Reshaping a nanobody against a DUF4258 protein

A lone tyrosine is the only aromatic residue in the patch considered here, on a DUF4258 domain-containing protein from Candidatus Levybacteria. The patch also takes in the protein's N-terminal strand, the end of a helix and neighbouring strands.

Target sequence: MVSSSIVWTNHALLRLRARKLSRQIVEEAVLAPDKTLVNKKGSTEYHKIVKNQTIVAVVKKNEKGEGVVVSAWCNPPNPGTRDFRQKKRYYQMQNASFAKKLWLTFLDQIGL

Starting nanobody: QVQLQESGGGLVMTGGSLRLSCAVSGRIDSFYAVAWFRQAPGKEREFVSGMLVAVGIKYSADSVKDRFTISRDKTKNTVYLQMNSLKPEDTAVYYCAATSTKLTSRGFSPDEMDYWGQGTQVTVSS

Here is the predicted structure of the unmutated complex.
């Protein structure tokens, strides 16, 4: 059993809740990723495949030199999240008639 | 060839403090992770504390949590272990270790480390 010095912002924790991701799975992705890369903002991305999802954690070093998780998500998104609904809507738009595209666009505007 | 050299071990009384140093002949920034392990007589080598170099995230075994802190000095190319509130059960040979590749699900285990120092003895007396 080990403890970590990972710093979580309130914003990142709110995003996790909204995406139905646990802090634990994101911390596992940071400790033992399948892949790492540096994104165009200079932050380190940790990618881990778990049960056919890719978990992504974005970590930035703050001015104190501490590692801060500034964002995390999964792909494909978890059901019941905004990310999931937006992906489903995009798929519907690929094959939709003009009238249906107008209807789907309206639903996006009101959060459905 | 990367070489790790520990120093700073010695004899200290219970409740005392020590700081171990690990001089690195290569660049620390080229490693994925650095760590301290320890081995008491008759026991297996065990994880103490480690760090993911790129992001500075630190890890500690629960047995040393809040007492031991890993750190590094970029300018001196050195890794440290600050040991506070020392106990007789902390008596062991302490090893610096590093790996150039990402860790697996085994986390900080001896099997994951590519490079090892020779060790430095720490003895905590009552």
């Amino acid at each position: 059993m080990v403890s970590s010095s990972i710093v979580w912002t309130n914003h990142a924790l709110l995003r996790l809740r909204a995406r139905k991701l646990s802090r634990q799975i994101v911390e596992e992705a940071v400790l033992a990723p399948d892949k790492t890369l540096v994104n165009k903002k200079g932050s380190t991305e940790y990618h881990k495949i778990v049960k056919n999802q890719t978990i992504v954690a974005v970590v930035k070093k703050n001015e104190k030199g501490e590692g801060v998780v500034v964002s995390a998500w999964c792909n494909p998104p978890n059901p019941g999240t905004r990310d999931f609904r937006q992906k489903k809507r995009y798929y519907q738009m690929q094959n939709a008639s003009f009238a249906k595209k107008l209807w789907l666009t309206f639903l996006d505007q009101i959060g459905l | 060839q990367v070489q790790l050299q520990e120093s700073g071990g010695g004899l200290v009384m219970t409740g005392g403090s020590l700081r171990l140093s690990c001089a690195v002949s290569g660049r620390i920034d080229s490693f994925y992770a650095v760590a301290w392990f320890r081995q008491a007589p008759g026991k297996e080598r065990e994880f103490v504390s480690g760090m993911l170099v790129a992001v500075g995230i630190k890890y500690s075994a629960d047995s040393v949590k809040d007492r031991f802190t890993i750190s590094r000095d970029k300018t001196k190319n050195t890794v440290y272990l600050q040991m506070n509130s020392l106990k007789p059960e902390d008596t062991a040979v302490y090893y610096c270790a590093a790996t150039s590749t990402k860790l697996t699900s085994r986390g900080f285990s001896p099997d994951e480390m590519d490079y090892w120092g020779q060790g430095t003895q720490v003895t905590v007396s009552s």

All structures and effects described here were computed, and none was checked by experiment. Numbering is sequential along each chain rather than following an antibody scheme.

In the starting model, the nanobody's K58, S60 and D62 formed backbone hydrogen bonds with target S5, S3 and M1, much as paired strands do. In CDR2, V55 lay against target T44, V59 and that tyrosine, Y46, while CDR3 reached target L31, P33 and D34. Each trial was compared with the parent sequence, the best design up to that point.

The first trial, Y59F in CDR2, was predicted to be harmful. Both rings rested against target S4 and L31, and the binder's I57 even gained contact with target V59. The contacts did not explain why losing the hydroxyl mattered.

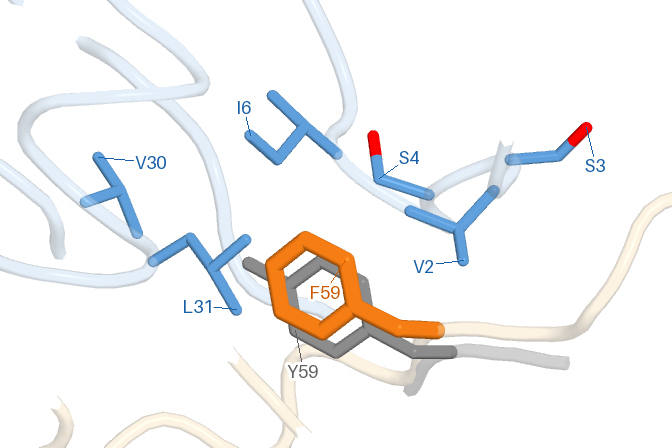
Y59F near target S4 and L31, with the old side chain gray, the new one orange and target residues blue. Throughout, dashed lines are the polar contacts of just the one model drawn; the text follows the consensus of the predictions, so the two can differ.

For I57V/Y59F, the predicted effect was strongly negative. I57 had nestled against target I6 and G67, but the variant could not be placed reliably. Shortening this hydrophobic side chain may have compounded the cost of Y59F.

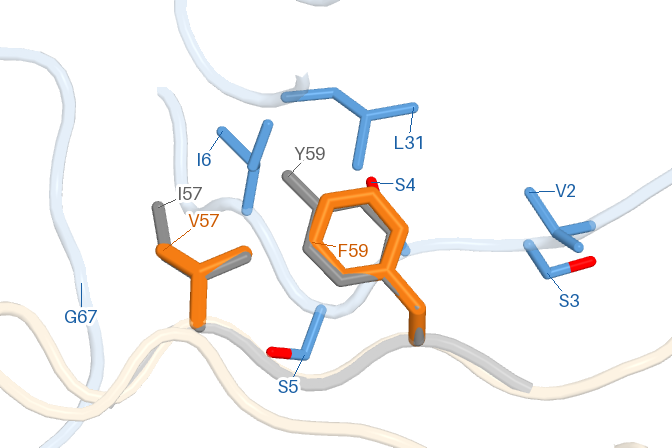
I57V/Y59F laid onto the parent's pose, near target S4, I6, L31 and G67.

G56N, also in CDR2, was predicted to be beneficial. Glycine had only grazed the target, whereas asparagine hydrogen-bonded to the backbone of target G65, probably securing the loop. This variant became the parent sequence.

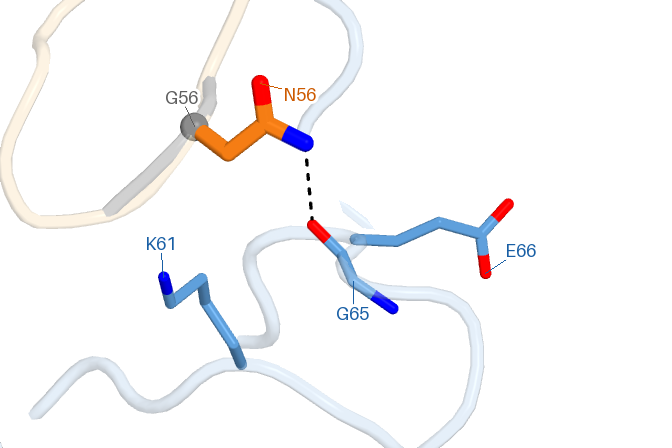
G56N near target K61, G65 and E66.

Y32E/N56T was expected to be a much weaker binder. Threonine traded the bond to target G65 for one to K61. In CDR1, glutamate lost the tyrosine's light contact with the area around target V30 and L31, and the binder's K102 left target D34. Either change could have been responsible.

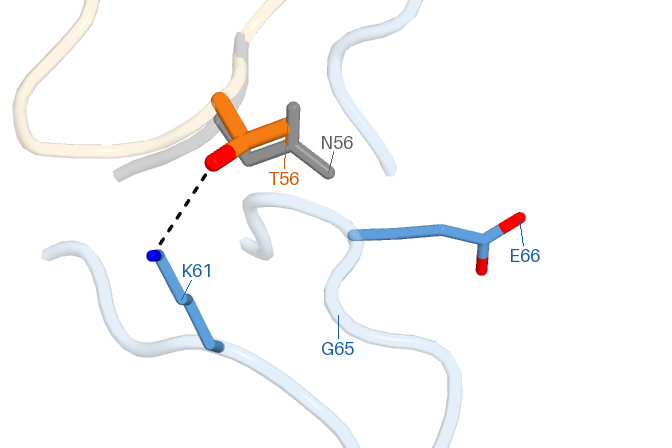
N56T near target K61, G65 and E66.

In CDR3, L103F/S105I was predicted to be highly deleterious. Phenylalanine settled against target L31 and A32, which leucine had only brushed, and isoleucine stayed as marginal to A32 as serine had been. These contacts gave no reason for the decline.

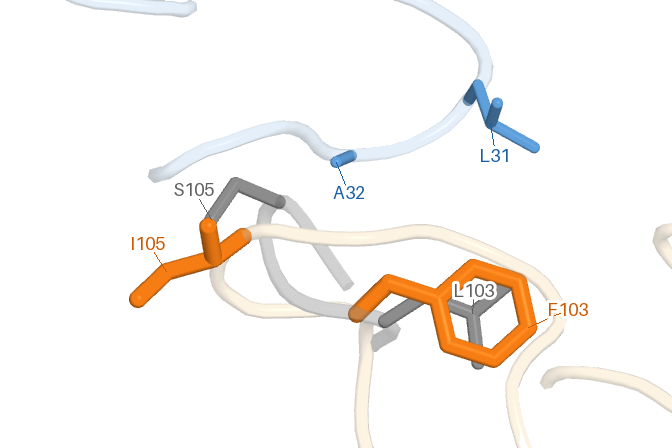
L103F/S105I near target L31 and A32.

The predicted effect of K102P in CDR3 was negative. Proline kept lysine's contact with target P33 but not with D34, and the binder's K65 lost target S3. Elsewhere, binder Y32 bonded to the backbone of target V30 and binder L103 met target A32. Removing a flexible, positive side chain beside an aspartate may have outweighed those gains.

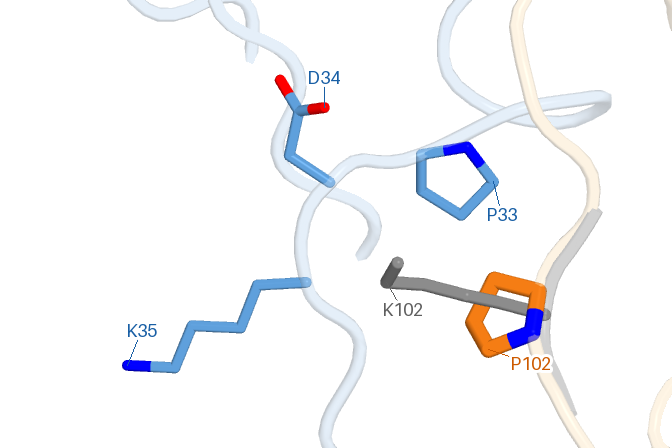
K102P near target P33, D34 and K35.

S105R was predicted to be neutral. Like serine, arginine merely skimmed target A32, and its charge found no partner. The parent sequence was kept.

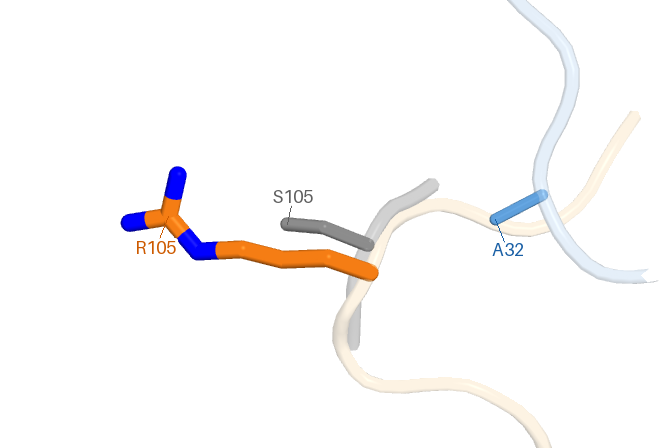
S105R near target A32.

L103F/T104Q was predicted to be harmless, with no benefit either. Phenylalanine leaned on target L31, while glutamine lost threonine's faint touch on target A32. Neither change was retained.

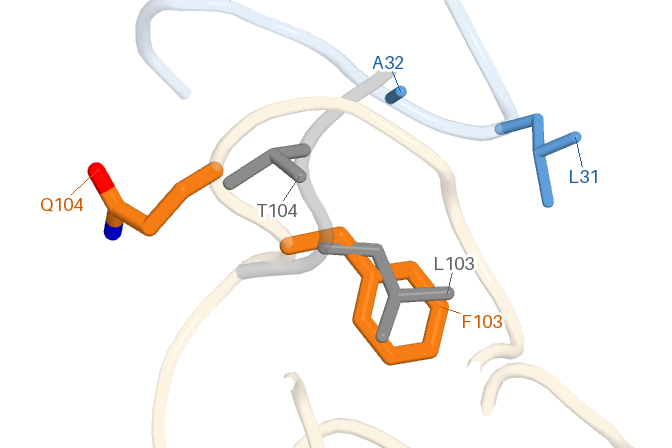
L103F/T104Q near target L31 and A32.

On its own, L103F had no appreciable predicted effect and was set aside. The ring met target L31 and A32, and binder K102 hydrogen-bonded to the backbone of target P33, so added contact did not guarantee improvement. This also suggested that the earlier L103F/S105I decline came from isoleucine, alone or in that pairing.

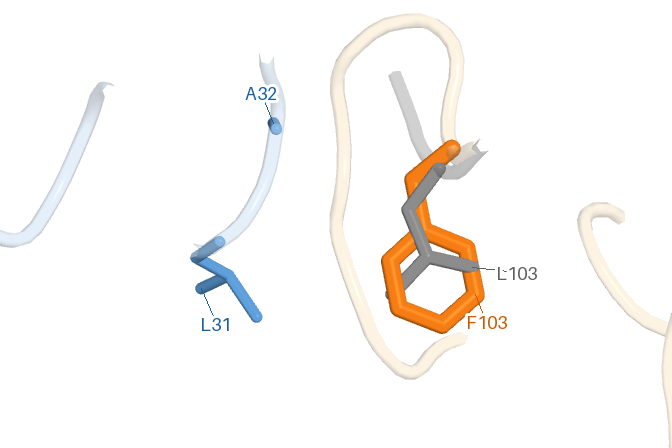
L103F near target L31 and A32.

Back in CDR2, V55H was predicted to be very harmful. Valine had fitted among target T44, Y46 and V59, and with histidine no dependable binding arrangement emerged. A larger, polar ring probably suited this compact, largely nonpolar spot poorly.

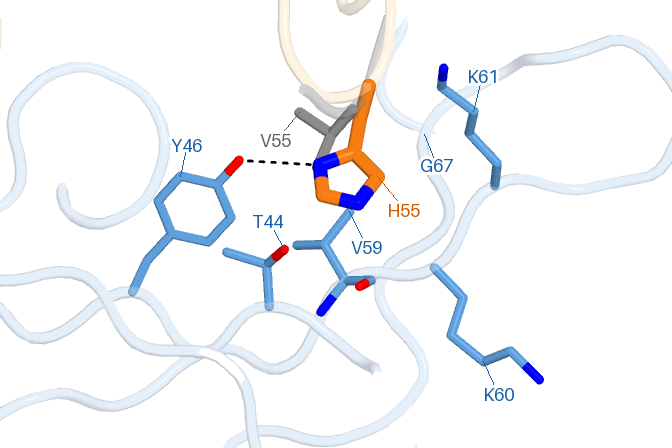
V55H near target T44, Y46 and V59.

T104L/S105R was expected to be a stronger binder. Arginine now hydrogen-bonded to the backbone of target D34, while leucine lightly touched target L31, A32 and P33. The binder's K102 left target P33 and D34, its L103 reached target K35, and its L52 reached target Y46. Since S105R alone had been neutral, leucine may have helped rearrange CDR3, although T104L was never tried separately. Both changes entered the parent sequence.

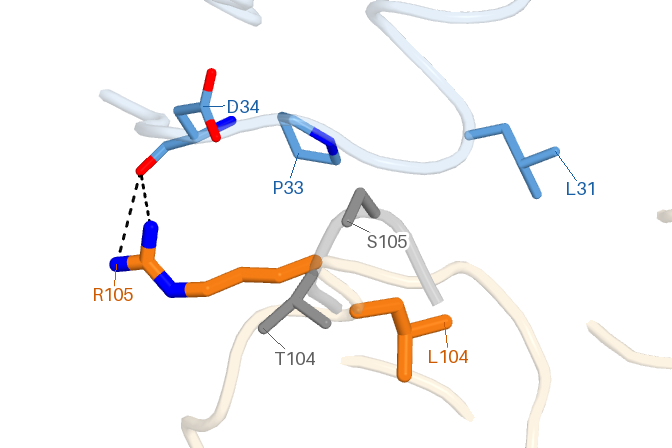
T104L/S105R near target L31, P33 and D34, with the parent laid onto the new pose.

For V55I/N56H, the predicted effect was sharply negative. Isoleucine still met target Y46 and V59 but lost valine's backbone hydrogen bond to target G67, and binder L52 left Y46. Histidine preserved the bond to target G65 and added contact with K61. Extra bulk at either position may have disturbed the backbone fit.

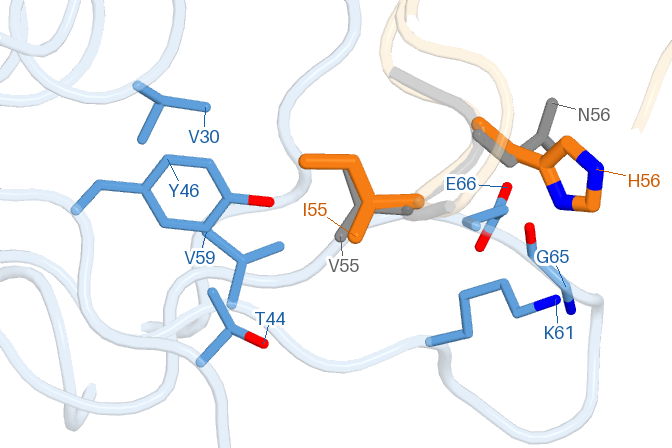
V55I/N56H near target Y46, V59, K61 and G65.

N56R was predicted to be severely deleterious. Arginine lost asparagine's hydrogen bond and only brushed target S5 and G65. Its length, or its positive charge near target K61, may have been a poor match.

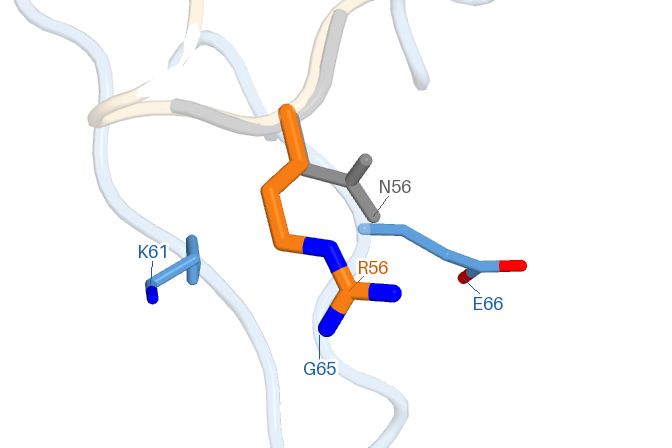
N56R near target K61, G65 and E66.

F31L/L103F left predicted binding essentially unchanged. Position 31, in the binder's CDR1, had no lasting target contact with either side chain. At position 103, phenylalanine lay against target P33 and D34 instead of leucine's K35 and T36, apparently an even exchange. The parent sequence stayed as it was.

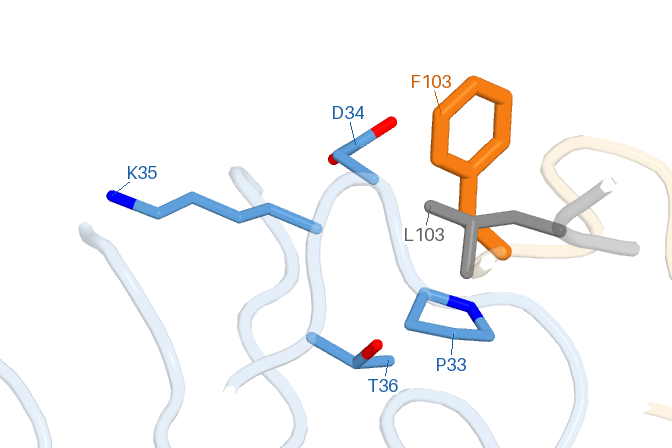
L103F near target P33, D34, K35 and T36.

T101K in CDR3 was predicted to be helpful. Neither threonine nor lysine made steady contact with the target. The backbone of neighbouring K102 gained a hydrogen bond to target T36, while binder L52 lost target V30 and Y46, and binder V55 also lost Y46. Any benefit was probably indirect, perhaps through loop shape. The change was carried forward.

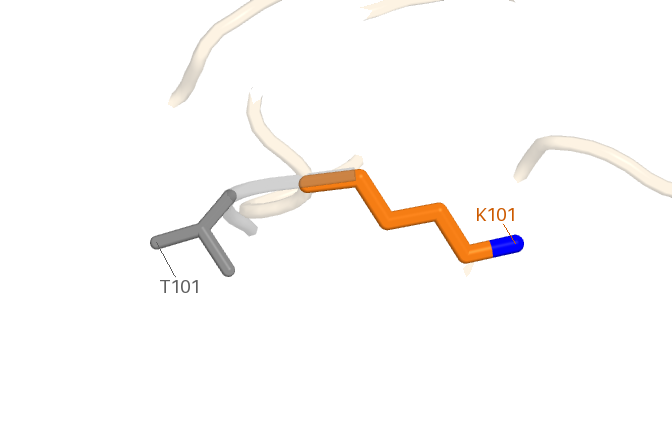
T101K, with no target residue close enough to be drawn.

L104M/R105D was expected to be a far weaker binder. In the parent, R105 had by now formed a salt bridge with target D34; aspartate paired with target K48 instead. Methionine grazed only target A32, and the binder's K102 and L103 lost their holds on target T36 and K35, despite gains elsewhere. Reversing the charge near D34 was a plausible cause, but the methionine's part could not be separated.

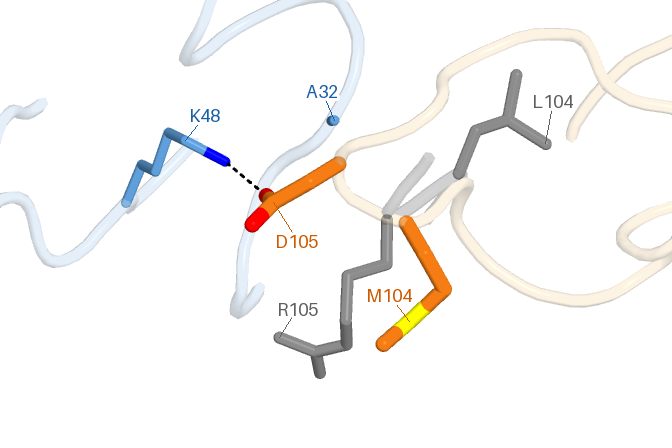
L104M/R105D near target A32 and K48, with the parent laid onto the new pose.

The best design overall carried G56N/T101K/T104L/S105R. It was expected to be a much stronger binder than the starting nanobody, and its interface was modelled with confidence.

Final nanobody: QVQLQESGGGLVMTGGSLRLSCAVSGRIDSFYAVAWFRQAPGKEREFVSGMLVAVNIKYSADSVKDRFTISRDKTKNTVYLQMNSLKPEDTAVYYCAATSKKLLRRGFSPDEMDYWGQGTQVTVSS

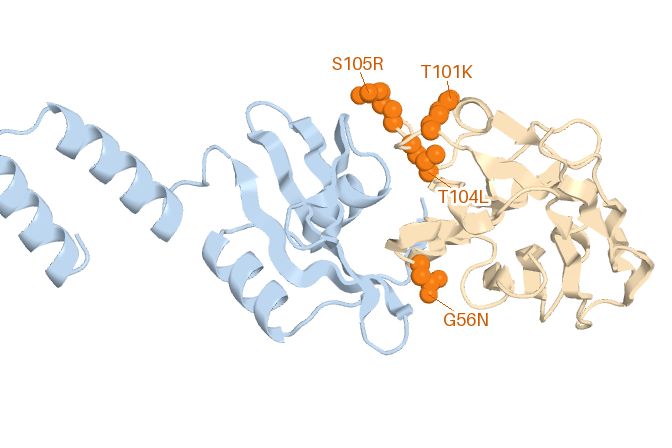
The final complex, with the target pale blue, the binder pale orange and side chains that differ from the start as orange spheres.

The predictions favor a binder that keeps backbone pairing from positions 58, 60 and 62 to the target's N-terminal residues, with F47 against target V2 and F108 against target L31, although none of these positions was varied. In CDR2, they favor a small hydrophobic valine at 55, whose backbone bonds to target G67, and a compact polar asparagine at 56 to reach target G65. Isoleucine at 57 covers target I6, V59 and G67, and tyrosine is preferred to phenylalanine at 59.

In CDR3, the models favor lysines at 101 and 102, accept leucine or phenylalanine at 103, and prefer leucine at 104 together with arginine at 105 facing target D34. They argue against histidine at 55, arginine at 56 and proline at 102. Valine at 57, isoleucine at 55, threonine or histidine at 56, glutamate at 32, methionine at 104, and isoleucine or aspartate at 105 also call for caution, though each was seen only alongside another change.